Target, methylmalonyl-CoA epimerase from Calditrichota: MLKKIDHIGIAVENLDDIIRTLQDGFGLLPNFKENIPDQLFRVAVYTLGESVVEYLEPTSPDSGVARFINDGKNRLHHIAFRVDNLSETLKSLKEKGFQLIDEKPKDGASGKKVAFLHPKSFNGILIELCEYPFDDKE

Starting binder, an 83-residue minibinder: NEEEQDKYVKFTAADARAAIARLRELKANWDKFTPEEKRAVVRFVKALYRIAEPYHLYLKRHGLADELFSLLIAIYQRAKRER

The site spans a strand surface of the target, including Phe32, Glu34, Ile36 and Val43, a stretch from Ala109 to Lys112, and the C-terminal loop from Tyr132 onward. The binder meets it mainly through helices 3, 4 and 5. All structures and effects described here are computed, and none is measured. Each mutant is built on the running best and compared with it.

With Tyr76His introduced, predicted affinity holds steady. The binder's Tyr76, on helix 5, lies against the target's Phe134 and hydrogen-bonds to Asp135. Histidine keeps the ring contact but loses the hydrogen bonds, while small contacts appear elsewhere. Those bonds seem dispensable or readily offset. The starting design remains the running best.

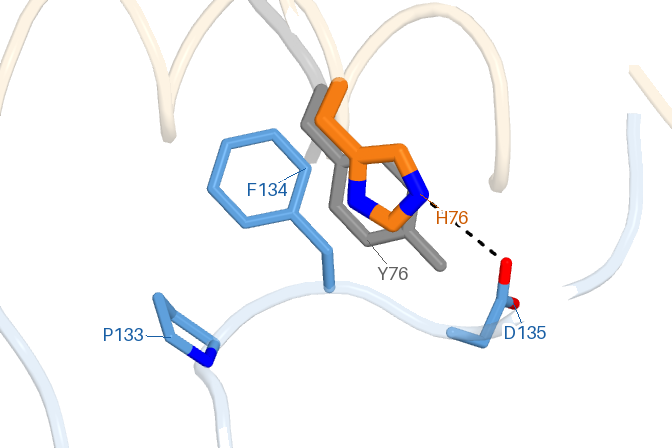
Tyr76His near the target's Pro133, Phe134 and Asp135, with the old side chain gray, the new one orange and target residues blue. Here and below, any dashes link polar atoms that lie close in one sampled model; the text follows the consensus of the predictions, so the two can differ.

Carrying Tyr8Phe+Leu57Ile, the modelled complex appears as stable as the running best. On helix 1, Tyr8 only grazes the target's Leu29, whereas Phe8 rests on Leu29 and Pro30. On helix 4, Ile57 keeps leucine's contacts with the target's Phe32 and Ile36 and adds Glu34. The binder's Glu53 loses a backbone hydrogen bond to the target's Ser110. Neither replacement is kept.

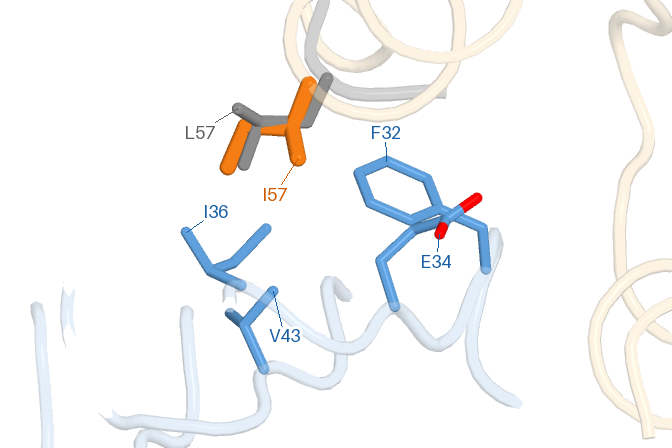
Leu57Ile beside the target's Phe32, Glu34, Ile36 and Val43.

If Tyr49Asp is engineered into this binder, the target is expected to find it a far looser partner. Tyr49, on helix 3, hydrogen-bonds to the backbone of the target's Ser110 and packs against Ser110, Tyr132, Pro133 and Phe134. The mutant cannot be placed reliably on the target. A short, charged side chain probably cannot fill this largely nonpolar space and is costly to bury. Tyr49 stays.

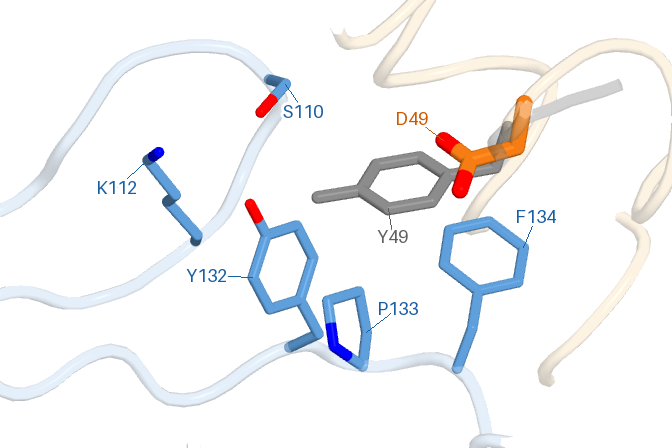
Tyr49Asp with the target's Ser110, Tyr132, Pro133 and Phe134.

The Tyr49Asp+Glu53Met variant shows much poorer predicted binding and is dropped. Besides the tyrosine, it removes the Glu53 carboxylate, which forms a salt bridge with the target's Lys112 and a hydrogen bond with Tyr132. Again no trustworthy binding mode emerges. Since Tyr49Asp does this alone, the methionine's effect cannot be read.

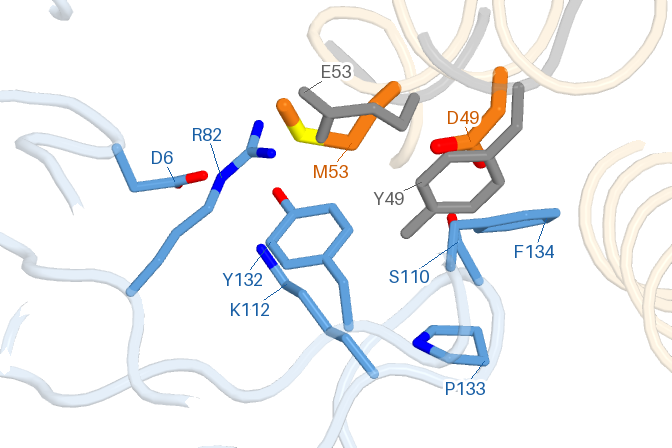
Tyr49Asp+Glu53Met with the target's Ser110, Lys112, Tyr132 and Phe134.

With His56Tyr introduced, predicted affinity rises. His56, on helix 4, touches the target's Ala109 and hydrogen-bonds to the Ser110 backbone. Tyrosine gives up that bond and lies against both residues. The larger ring likely covers these small residues well enough to outweigh the loss. This mutant becomes the running best.

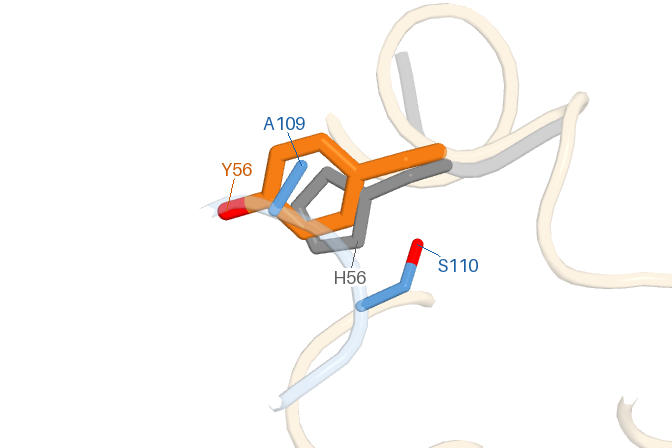
His56Tyr against the target's Ala109 and Ser110.

Carrying Gln5Thr, the computed complex appears about as stable as the running best. Gln5, on helix 1, touches the target's Lys33, while threonine makes no lasting contact. The binder's Arg61 meanwhile gains a hydrogen bond to the backbone of the target's Asn35. Position 5 looks peripheral, and the running best is unchanged.

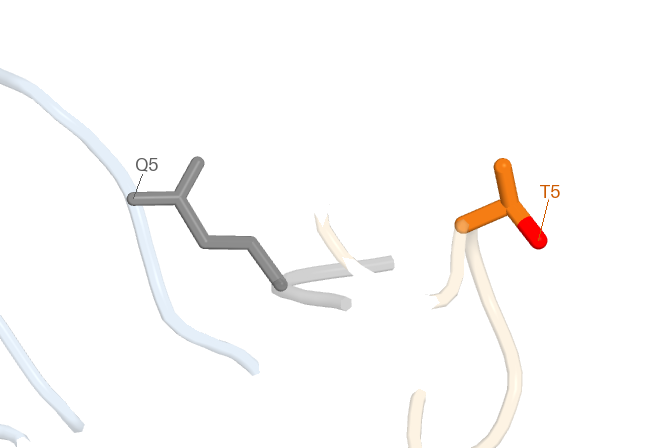
Gln5Thr, with the old binder laid onto the new pose and no target residue near enough to draw.

If Lys46Arg is engineered in, the target is predicted to find the binder an unchanged partner. Both side chains extend from helix 3 over the target's Phe134 and hydrogen-bond to the Asp135 backbone. Either long, basic residue appears to serve, and lysine stays.

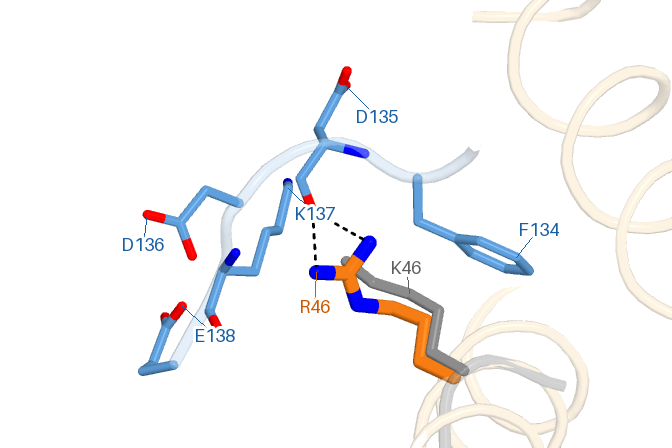
Lys46Arg beside the target's loop from Phe134 to Glu138.

The Glu53Asp+Leu57Tyr variant shows better predicted binding. The shorter Asp53 keeps the salt bridge to the target's Lys112 and hydrogen-bonds to Ser110, though it still sits near the like-charged Asp6. Tyr57 retains leucine's contacts with the target's Phe32 and Ile36 and also reaches Val43. The binder's Tyr49 loses touch with the target's Tyr132. Fuller coverage of the hydrophobic patch and a better-placed carboxylate are both plausible causes, and this mutant cannot separate them. Both enter the running best.

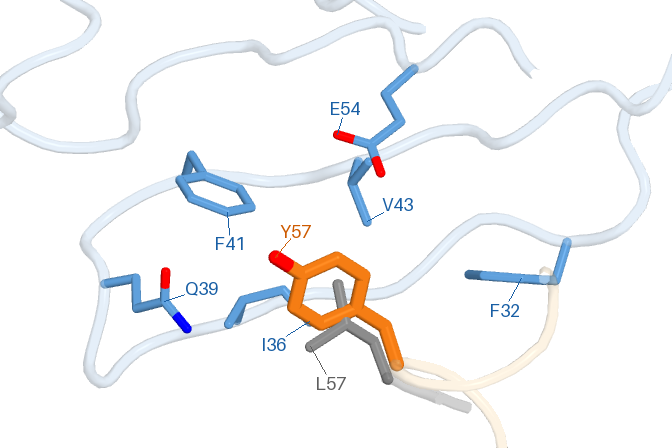
Leu57Tyr among the target's Phe32, Ile36, Phe41 and Val43.

With Glu4Gln introduced, modelled affinity holds steady. Neither side chain at this helix 1 position stays in contact with the target, which likely explains why removing the charge matters so little. Glu4 is retained.

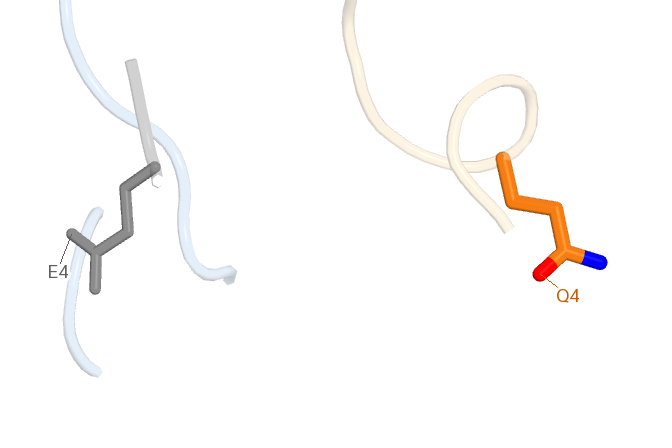
Glu4Gln, with the old binder superposed on the new pose and no target residue within drawing range.

Carrying Phe69Glu+Leu72Asn, the modelled complex appears far less stable than the running best. Both positions are on helix 5. Phe69 rests on the target's Ser110, and glutamate keeps that contact and adds a hydrogen bond to its backbone. Residue 72 only brushes the target's Phe134, before and after. The contacts alone do not explain the drop. Replacing two hydrophobic residues may bury a charge or loosen the binder's own packing. The pair is discarded.

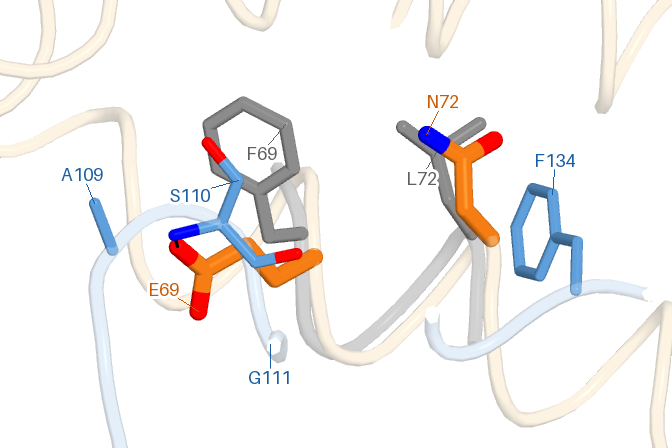
Phe69Glu+Leu72Asn near the target's Ala109, Ser110, Gly111 and Phe134.

If Asp53Lys is engineered in, the target is expected to find the binder a much looser partner. The salt bridge to the target's Lys112 disappears, and the new positive charge sits near its Arg82. The binder's Lys46, Pro54 and Tyr58 also lose contacts, although Tyr49 regains the target's Tyr132. Charge reversal probably turns attraction into repulsion and disturbs the wider fit. Asp53 stays.

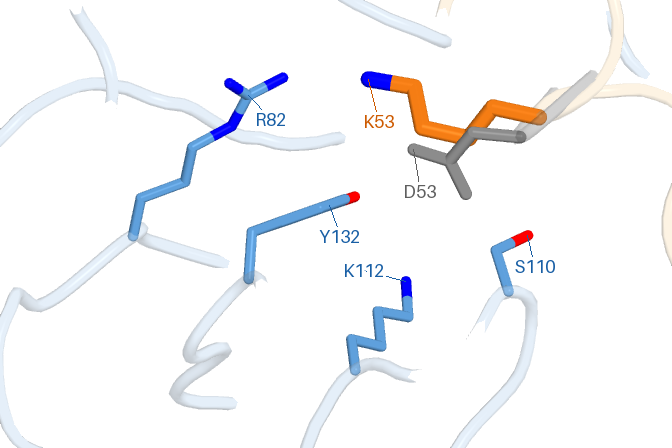
Asp53Lys with the target's Arg82, Ser110, Lys112 and Tyr132.

The Tyr56Phe+Tyr58Arg variant shows poorer predicted binding and is set aside. Phe56 covers the target's Ala109 and Ser110 as tyrosine does. Arg58, on helix 4, still touches the target's Phe32 and exchanges packing on Glu34 for a salt bridge. That bridge may be a poor substitute for an aromatic ring, but the missing hydroxyl at 56 could also contribute.

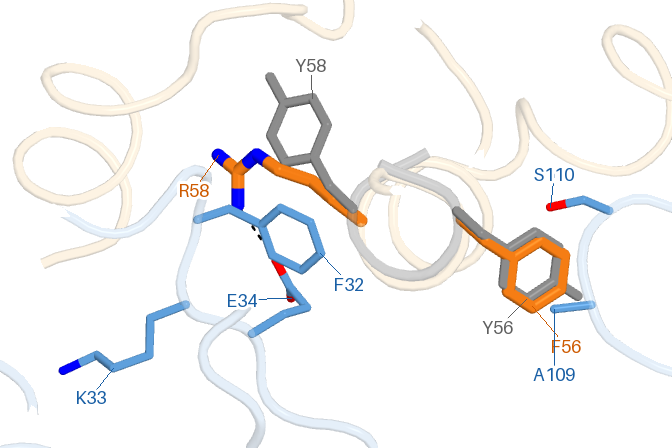
Tyr56Phe+Tyr58Arg with the target's Phe32, Glu34, Ala109 and Ser110.

With Tyr8Phe introduced alone, predicted affinity stays level. Phenylalanine settles against the target's Leu29, which tyrosine hardly reaches. This extra packing at the edge of the site seems to be worth little, and it is not adopted.

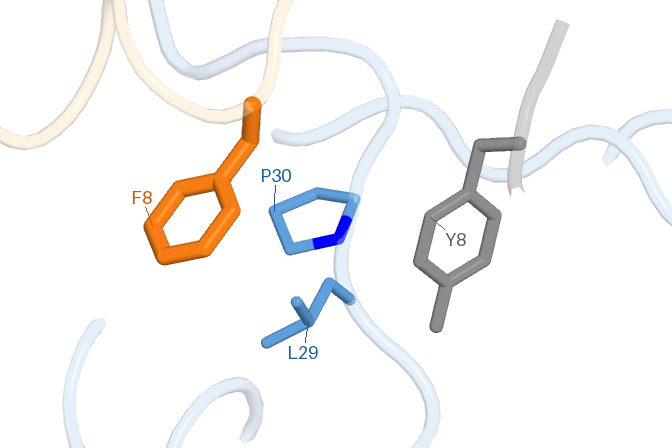
Tyr8Phe near the target's Leu29 and Pro30, with the old binder laid onto the new pose.

Carrying Tyr57Phe+Leu72Asn, the computed complex appears as stable as the running best, which stands. Phe57 holds the target's Phe32 and Ile36 but loses Val43, and Asn72 still only skims Phe134. The binder's Val9 gains contacts with the target's Asn31 and Phe32. Unless these effects cancel, neither the hydroxyl at 57 nor the Val43 contact is essential. Tolerance of Asn72 here also points to Phe69Glu as the likelier cause of the earlier drop.

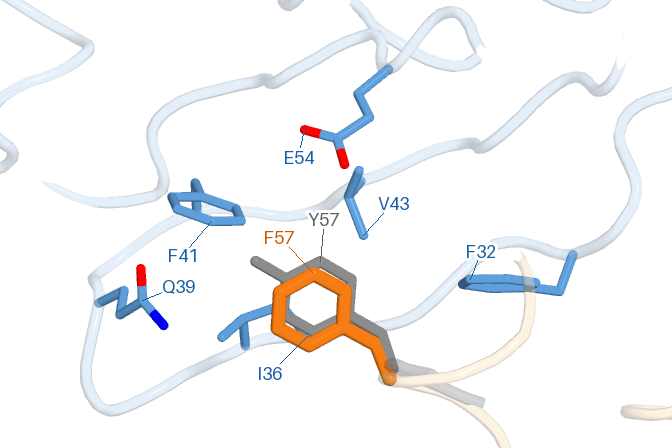
Tyr57Phe among the target's Phe32, Ile36, Phe41 and Val43.

If Tyr8Phe+Asp53Ala is engineered in, the target is predicted to find the binder a looser partner. Phe8 again rests on the target's Leu29. Ala53 hydrogen-bonds to the target's Ser110 through its backbone but cannot pair with Lys112. Because Tyr8Phe alone is neutral on this background, the missing carboxylate is the probable cause. The loss is milder than with lysine, consistent with removing an attraction without adding repulsion. Neither replacement is kept.

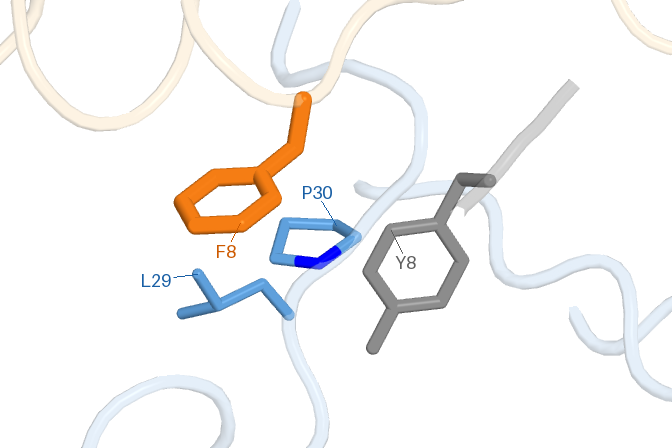
Tyr8Phe beside the target's Leu29 and Pro30, with the old binder superposed on the new pose.

The Arg61Lys variant shows unchanged predicted binding. From helix 4, either residue packs against the target's Glu34 and forms a salt bridge with it. The two cations look interchangeable, and the running best stays as it is.

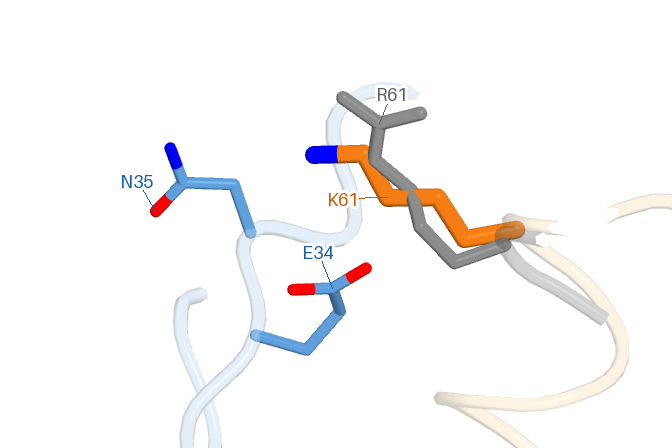
Arg61Lys next to the target's Glu34 and Asn35.

With Val9Ala+Arg83Gln introduced, modelled affinity holds steady. Val9, in a loop, barely reaches the target's Asn31, while Ala9 makes a backbone-to-backbone hydrogen bond with it. The terminal Arg83 grazes the target's Asp135 and Glu138, and glutamine has no persistent contact. Both positions seem marginal, and neither replacement is carried forward.

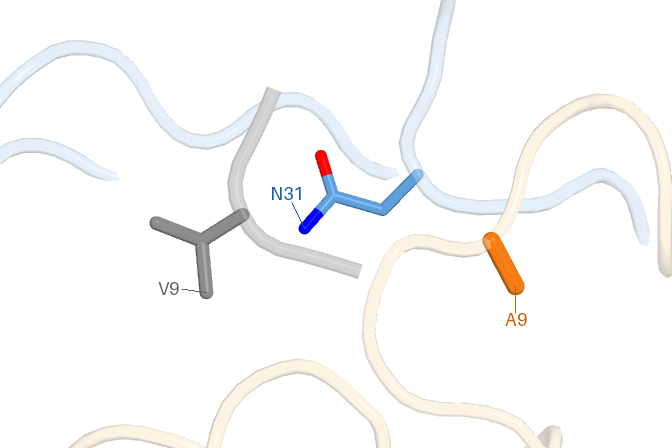
Val9Ala near the target's Asn31, with the old binder laid onto the new pose.

Carrying Gln5Thr+Arg61Asn, the modelled complex appears more stable than the running best. Residue 5 has no lasting target contact in either form. Asn61 still packs on the target's Glu34, but replaces the salt bridge with a hydrogen bond and adds another to the Asn35 backbone. A short amide may hold this strand with less loss of flexibility than a long cation. Gln5Thr was neutral on an earlier running best, so Asn61 is the likelier contributor, though it is never tested alone. Both are kept.

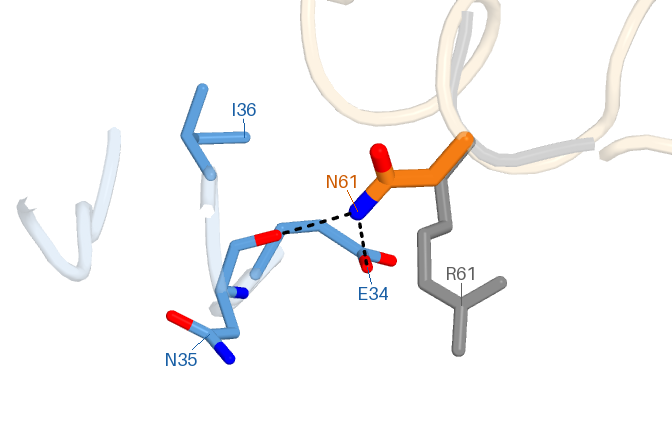
Arg61Asn with the target's Glu34, Asn35 and Ile36.

The best design overall carries Gln5Thr+Glu53Asp+His56Tyr+Leu57Tyr+Arg61Asn. Its interface is modelled with confidence, and it is predicted to bind far better than the starting design.

Final binder: NEEETDKYVKFTAADARAAIARLRELKANWDKFTPEEKRAVVRFVKALYRIADPYYYYLKNHGLADELFSLLIAIYQRAKRER

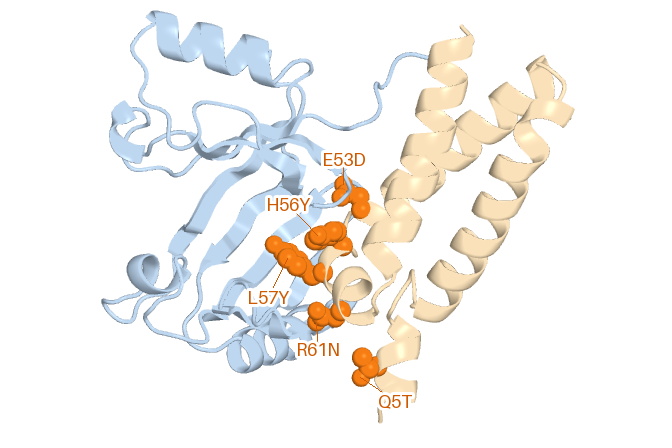
The final complex, with the target pale blue, the binder pale orange and side chains that differ from the start as orange spheres.

For this target, the predictions favor an aromatic-rich binder face with a well-placed acid. They favor Tyr49 against the target's Ser110, Pro133 and Phe134, and Tyr56 over its Ala109 and Ser110. Binder position 57 suits an aromatic ring on the patch formed by the target's Phe32, Ile36, Phe41 and Val43. Position 53 calls for a carboxylate facing the target's Lys112, and position 61 for a polar partner to its Glu34, with asparagine in the best design. The binder's Tyr58 and Phe69 are probably worth keeping, though that evidence comes from paired replacements.

Lysine or arginine serves at binder position 46, and tyrosine or histidine at 76, while the replacements tried at 4, 5, 8, 9 and 83 appear to matter little. The predictions argue against aspartate at 49, against removing or reversing the charge at 53, and, less certainly, against charged residues at 58 and 69, even when they offer a new salt bridge or hydrogen bond.